Scientist: The target is a DUF4325 domain-containing protein from a Candidatus Rokubacteria bacterium.

Target sequence: MKVIRLRDYGPRMRTAVHAQQVHDQIAQALKASSRVCLDFADIESVGETFLDRSLGALVAWHGATVFRSLVFAHCSPSVAASIGKAFPQAGPIRGASRKKQPQARTALSGC

Starting minibinder: SAKEKFEKIIKEIIEKFKEYDEELGDALYFFFSQIADLILESEDSEETMKQFYDYLKKLLKQLEEN

Computed backbone of the complex, before any changes:
């Protein structure tokens, strides 16, 4: 299992630059491993921009099933809650608003 | 218990997503279960537990209204 130490990029995951760095590391690691651990040790906070452009981008690229491949470690309760709230905003909630159209429903559920 | 409350509400949410896409529901079950466990296992997590549980209740209500 590949481990990505987020503290290597800083203690506060707030910027688009952090999001791009982490997204690229996850995407690269998934080429070599079926499971990737995101290590949040020493991470004080995660921001909405970071979560949207890292995890949200992964969902857009790979579909929501990518979360079967992600293990979250050493999260504070506030960081864990932030992560948990970000996922439906990036994927299923947007898909749910358009589920009445056959083509749109299929495309949205695939993401 | 708090763990049982989380498990119950997560299962209800996942059943709603499975009506749309079963594979999506399985992935979300794994994801939400991980998040809940991280919160429940942390020290000094009571306020965060309540906030996240309230969030899940809102999500389930939104899904039921559709």
């Amino acid at each position: 299992m590949k481990v990505i130490r987020l503290r290597d990029y800083g203690p506060r995951m707030r910027t688009a630059v952090h999001a791009q760095q982490v997204h690229d590391q996850i995407a690269q690691a998934l080429k070599a491993s079926s499971r990737v651990c995101l290590d949040f040790a020493d991470i004080e906070s995660v921001g909405e921009t970071f979560l949207d452009r890292s995890l949200g981008a992964l969902v857009a690229w790979h579909g929501a099933t990518v979360f079967r491949s992600l293990v979250f470690a050493h999260c504070s309760p506030s960081v864990a809650a932030s992560i948990g709230k970000a996922f439906p905003q990036a994927g299923p909630i947007r898909g749910a608003s358009r589920k009445k159209q056959p083509q749109a429903r299929t495309a949205l559920s695939g993401c | 218990s708090a763990k049982e409350k989380f498990e119950k509400i997560i299962k209800e949410i996942i059943e709603k997503f499975k009506e749309y896409d079963e594979e999506l529901g399985d992935a979300l079950y794994f994801f939400f279960s991980q998040i809940a466990d991280l919160i429940l296992e942390s020290e000094d997590s009571e306020e965060t537990m309540k906030q996240f549980y309230d969030y899940l209740k809102k999500l389930l209500k939104q899904l039921e209204e559709n």

Colleague: Every structure and outcome here is a computer prediction, with no laboratory measurement behind it.

Scientist: What does F30Q+Q34V+L38W do to the starting design?

Colleague: It ranks about level, so the start remains our template. The binder sits differently, though. In its second helix, position 30 leaves target R68, and V34 meets target C75 in place of Q34's hydrogen bonds to the backbone of L70 and F72. W38 lies against target A81, G84 and K85, whereas leucine reached F72, C75 and A80. The new arrangement may make up for the lost contacts.

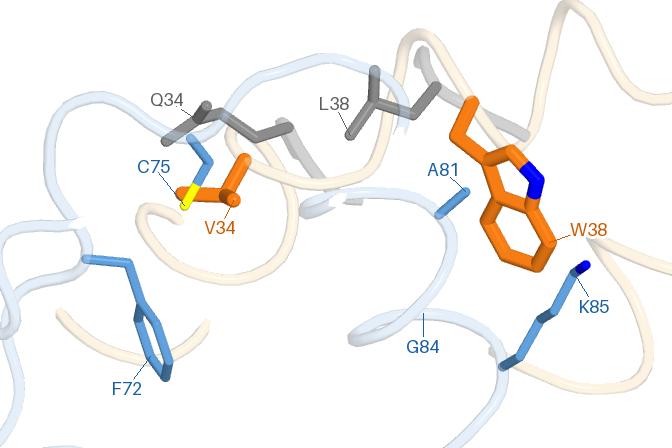
L38W and Q34V near target F72, C75, A81, G84 and K85, with the old binder overlaid on the new pose, old side chains gray, new ones orange and target residues blue. The close-ups each come from a single predicted structure, whose polar contacts are dashed; some don't hold up in repeat predictions, and the text doesn't count them.

Scientist: And A27W+L28M, in the same helix?

Colleague: That mutant ranks far lower and cannot be placed with confidence. In the template, A27 nestles against target T65 and R68, and L28 against F87. Tryptophan may be too bulky for alanine's spot, although the methionine could contribute.

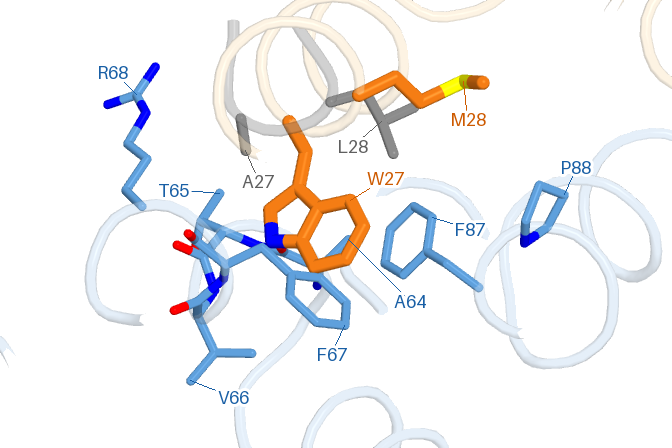
A27W and L28M overlaid on the earlier pose, near target T65, F67, R68 and F87.

Scientist: How does F17I+E41K fare?

Colleague: It ranks higher and becomes the template. Position 17, in the first helix, has no lasting target contact with either residue. K41, in the second, rests on target P77, where glutamate held nothing steadily. The binder also moves: L24, A27 and Q34 pick up target A64, F67 and V71, respectively, while F31 loses G84 and I35 loosens from A80 and I83. Either substitution could drive this reseating.

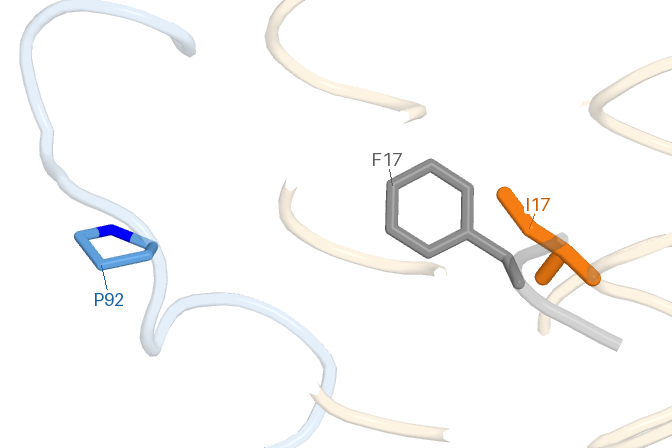
F17I, with target P92.

Scientist: What about E23N+Q62A+L63F?

Colleague: It ranks far lower. Position 23 keeps touching target T65, but asparagine drops the negative charge near R68. In the third helix, A62 gives up glutamine's contacts with target P92, I93 and A96. F63 reaches A96 and binder F52 gains target F87, apparently too little compensation.

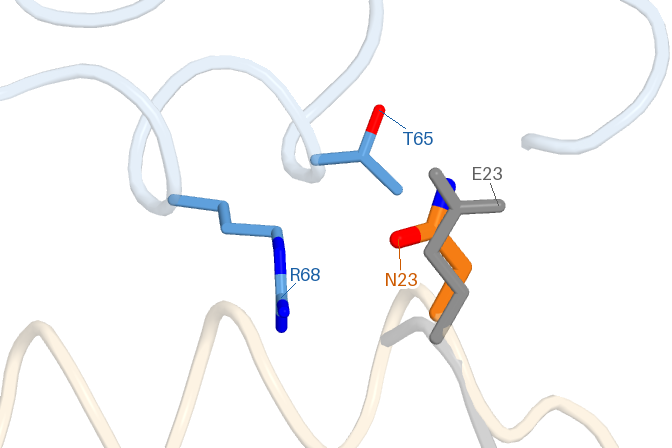
E23N, with target T65 and R68.

Scientist: Suppose we take F30T+Q34N.

Colleague: The result ranks far lower, with no reliable placement. The template's F30 lies against target R35, R68 and V71, a spread that threonine probably cannot cover. Asparagine keeps Q34's amide but is a carbon shorter, and may miss the backbone of target L70 and F72.

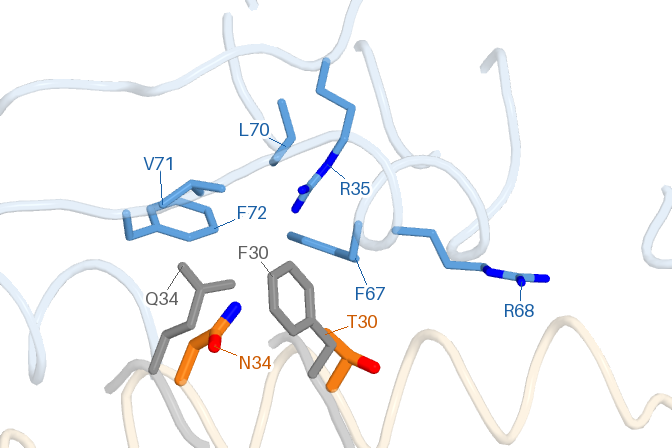
F30T and Q34N, with target R35, F67, R68, L70, V71 and F72.

Scientist: Next is I35L+T48S+K58R.

Colleague: This one ranks higher, and all three substitutions enter the template. Where I35 only grazed target A80 and G84, leucine settles against the hydrophobic F72 and I83. In the third helix, S48 keeps threonine's contacts with target A81 and K85, loses G84, and hydrogen-bonds to A81's backbone. R58 leans on target P88, which lysine just brushed. Binder L28 and E47 also gain target F67 and K85, respectively, while Q62 lets go of I93. A closer fit is plausible, but no one substitution can be credited.

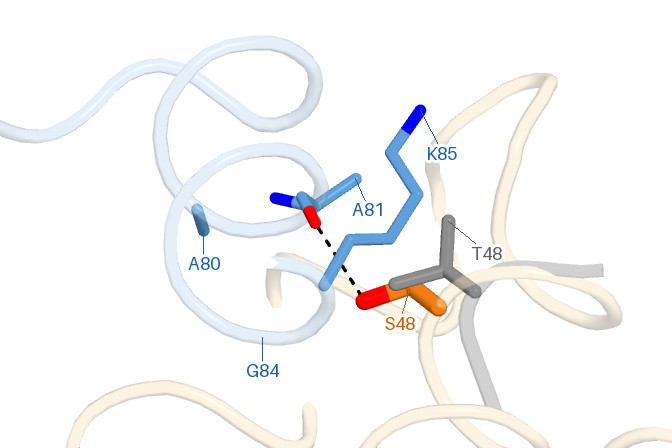
T48S, with target A80, A81, G84 and K85.

Scientist: Where does F31W+N66D land?

Colleague: Far lower in the ranking, and without a trustworthy pose. Binder F31 sits in a hydrophobic patch made of target F67, F72, I83 and F87, which tryptophan may overfill. N66, the binder's last residue, has no regular target contact, making it the less likely cause.

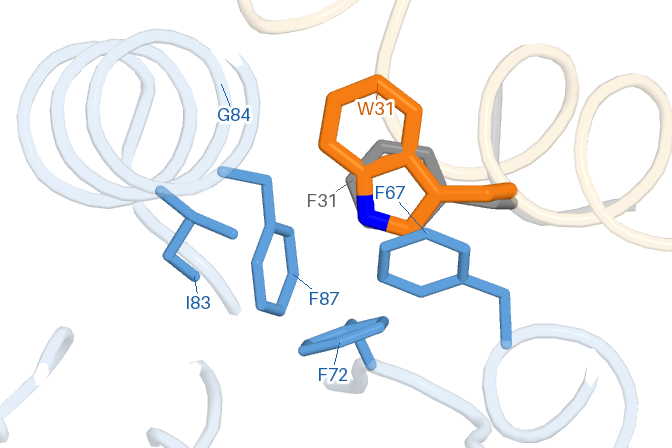
F31W, with target F67, F72, I83, G84 and F87.

Scientist: And Q34L+Y55W?

Colleague: It ranks far lower, and its position on the target is uncertain. Leucine's side chain cannot make Q34's hydrogen bonds to the target backbone. Tryptophan might also disturb the fit that Y55, in the third helix, has with target F87 and P88.

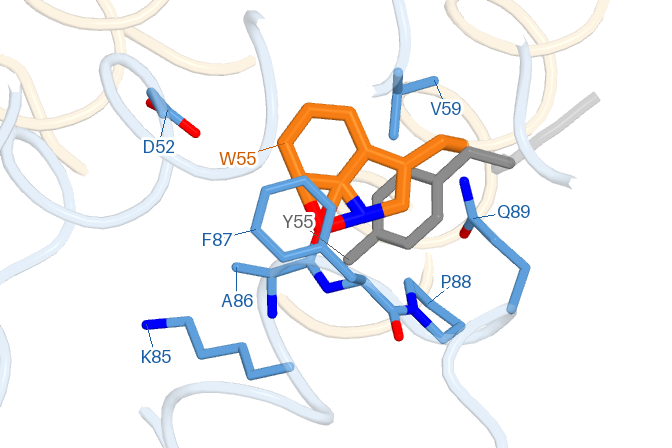
Y55W, with target residues including K85, F87 and P88.

Scientist: What happens with F31T+R58Q?

Colleague: The mutant ranks far lower. Small, polar T31 retains only F87 of the target's hydrophobic patch, and Q58 drops away from P88. The binder slides, with D44 gaining target K85 and F52 gaining F87, while L28 loses F67. Leaving so much nonpolar surface uncovered is probably costly.

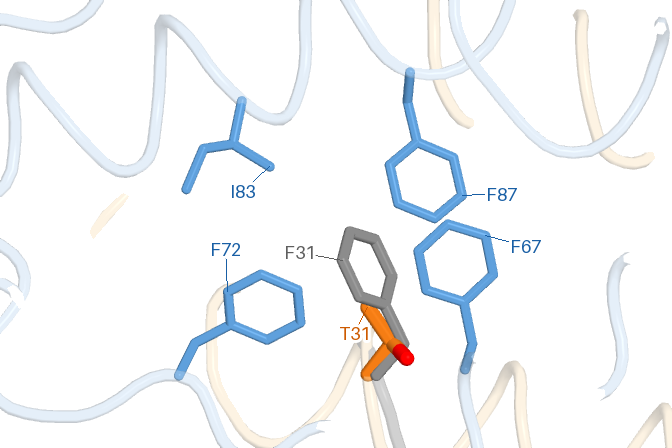
F31T, with target F67, F72, I83 and F87.

Scientist: How about D21E+Q34L?

Colleague: That ranks far lower too, with no dependable binding position. D21 is a loop residue without a persistent target contact, and glutamate keeps its charge. With so mild a partner, Q34L is the likely cause, presumably through losing the bonds to target L70 and F72.

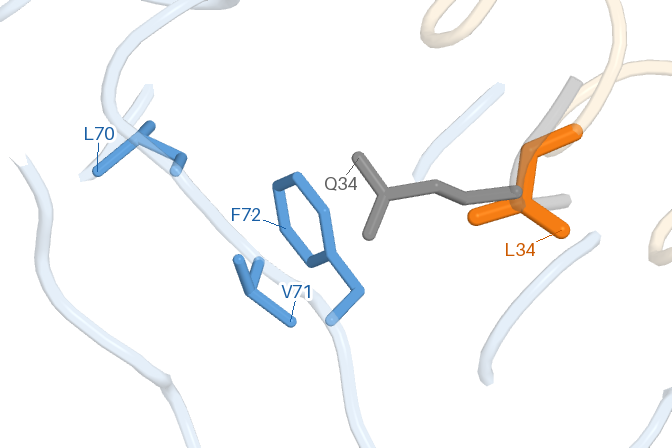
Q34L overlaid on the earlier pose, with target L70, V71 and F72.

Scientist: What comes of I9Q+F32W?

Colleague: It ranks higher and is the new template. Neither position 9, in the first helix, nor 32, in the second, touches the target consistently before or after, so the contacts don't explain the gain.

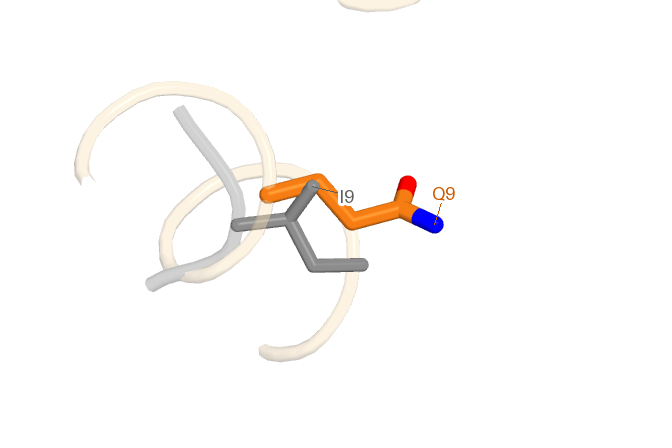
I9Q, with no target residue near enough to draw.

Scientist: And E23S+F31L+Q34E?

Colleague: It ranks far lower, and the complex is poorly defined. Serine cannot form the salt bridge that E23 now makes with target R68. Leucine offers the hydrophobic patch less surface than F31, and glutamate lacks Q34's hydrogen-bond donor. Any of these could matter.

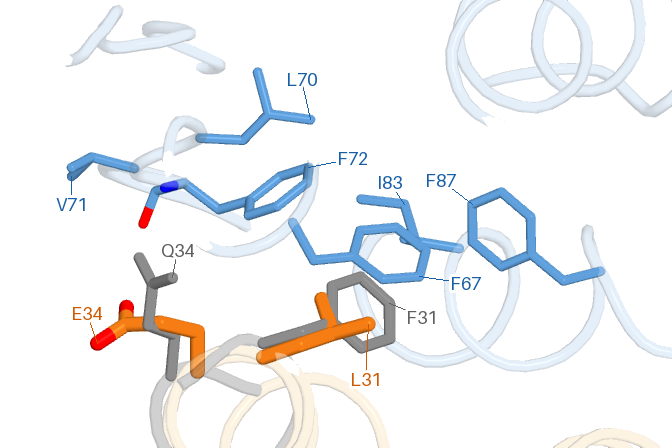
F31L and Q34E overlaid on the earlier pose, with target F67, L70, V71, F72, I83 and F87.

Scientist: What does F52M+N66K give?

Colleague: A mutant that ranks lower. M52, in the third helix, contacts target G84, whereas phenylalanine only skimmed G84 and P88. K66 stays clear of the target. Binder Q34 gains target V71 and D44 gains K85, while S48 loses K85. These small exchanges offer no clear reason for the drop.

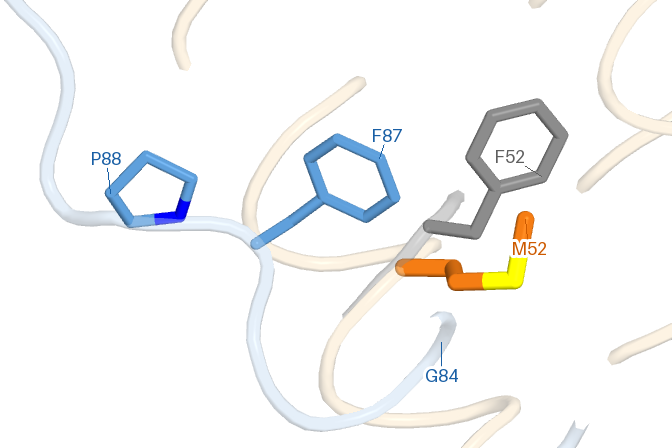
F52M, with target G84, F87 and P88.

Scientist: Then E22F+E47R?

Colleague: The pair ranks lower. Position 22 holds no target contact either way. R47 still touches target K85, but puts a positive charge beside the lysine where there was a negative one, so repulsion is a reasonable inference. Binder E23 also loses target T65 and its salt bridge to R68, and Y55 loses P88, though Q34 gains V71.

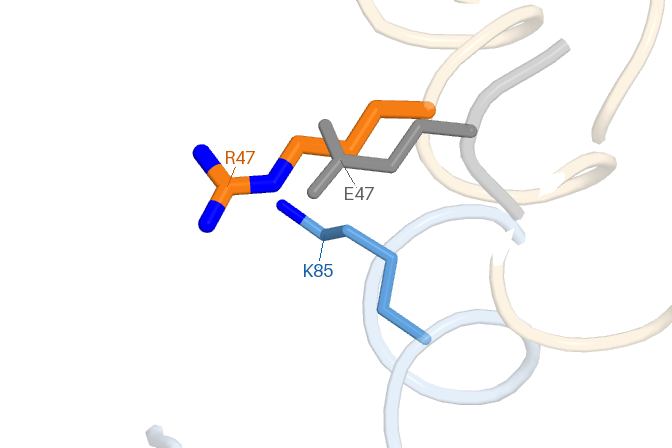
E47R, with target K85.

Scientist: How does E19F+F31V compare?

Colleague: It ranks lower. Position 19, in the first helix, stays off the target. V31 still reaches target F67, F72 and F87, but not I83. Binder L28 loses target F67 and S48 loses K85, while F52 gains F87. Valine seems to preserve the hydrophobic character while filling the site less well.

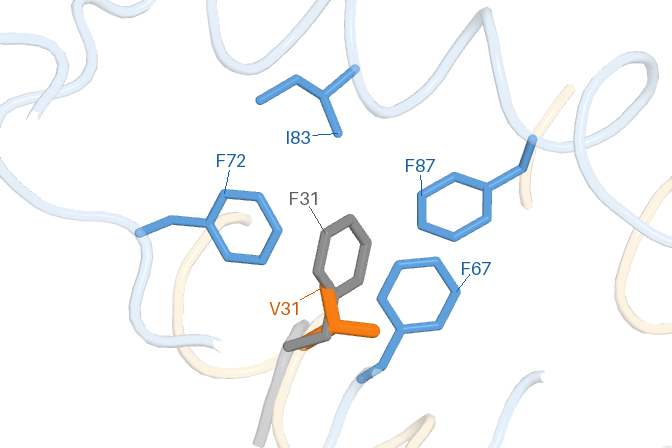
F31V, with target F67, F72, I83 and F87.

Scientist: And F31K+E47Y+L63F?

Colleague: Far lower is where it ranks, with no convincing placement. Lysine would bring a charge into the patch that F31 covers, and tyrosine removes E47's negative charge beside target K85. L63 has no stable target contact in this template. I suspect F31K most, though it isn't isolated.

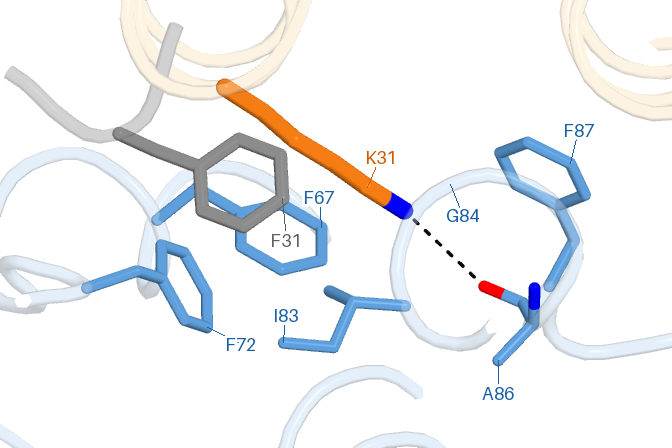
F31K, with target residues including F67, F72, I83 and F87.

Scientist: Which design is best overall?

Colleague: The one carrying F17I+E41K, I35L+T48S+K58R and I9Q+F32W. It ranks far higher than the start, and its interface is predicted with confidence.

Final sequence: SAKEKFEKQIKEIIEKIKEYDEELGDALYFFWSQLADLILKSEDSEESMKQFYDYLKRLLKQLEEN

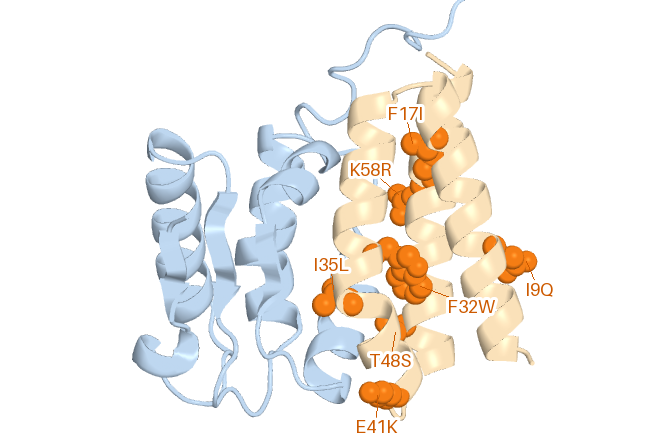
The final complex, with the target pale blue, the binder pale orange and side chains that differ from the start as orange spheres.

Scientist: So what does this target want from a binder?

Colleague: The predictions favor a hydrophobic center on the binder's second helix: F31 against target F67, F72, I83 and F87, supported by L28 and L35. Every mutant replacing F31 ranks lower, whether the new residue is larger, smaller or charged. Beside it, they favor Q34 bonding to the backbone of target L70 and F72. Mutants with asparagine, leucine or glutamate there fall far, and valine breaks even only in a different pose.

Around that center, they favor a small residue at 27, an aromatic at 30, and acidic side chains facing the target's positive ones: E23 toward R68, and D44 and E47 toward K85. Binder L38, K41 and S42 cover target P77, S48 bonds to the backbone of A81, and Y55 and R58 hold P88, with R58 bonding to its backbone.

They argue against bulk at 27, changing the ring at 31, losing the long amide at 34, and a positive charge facing target K85. Since the substitutions always come in groups, each of these single-position preferences remains an inference.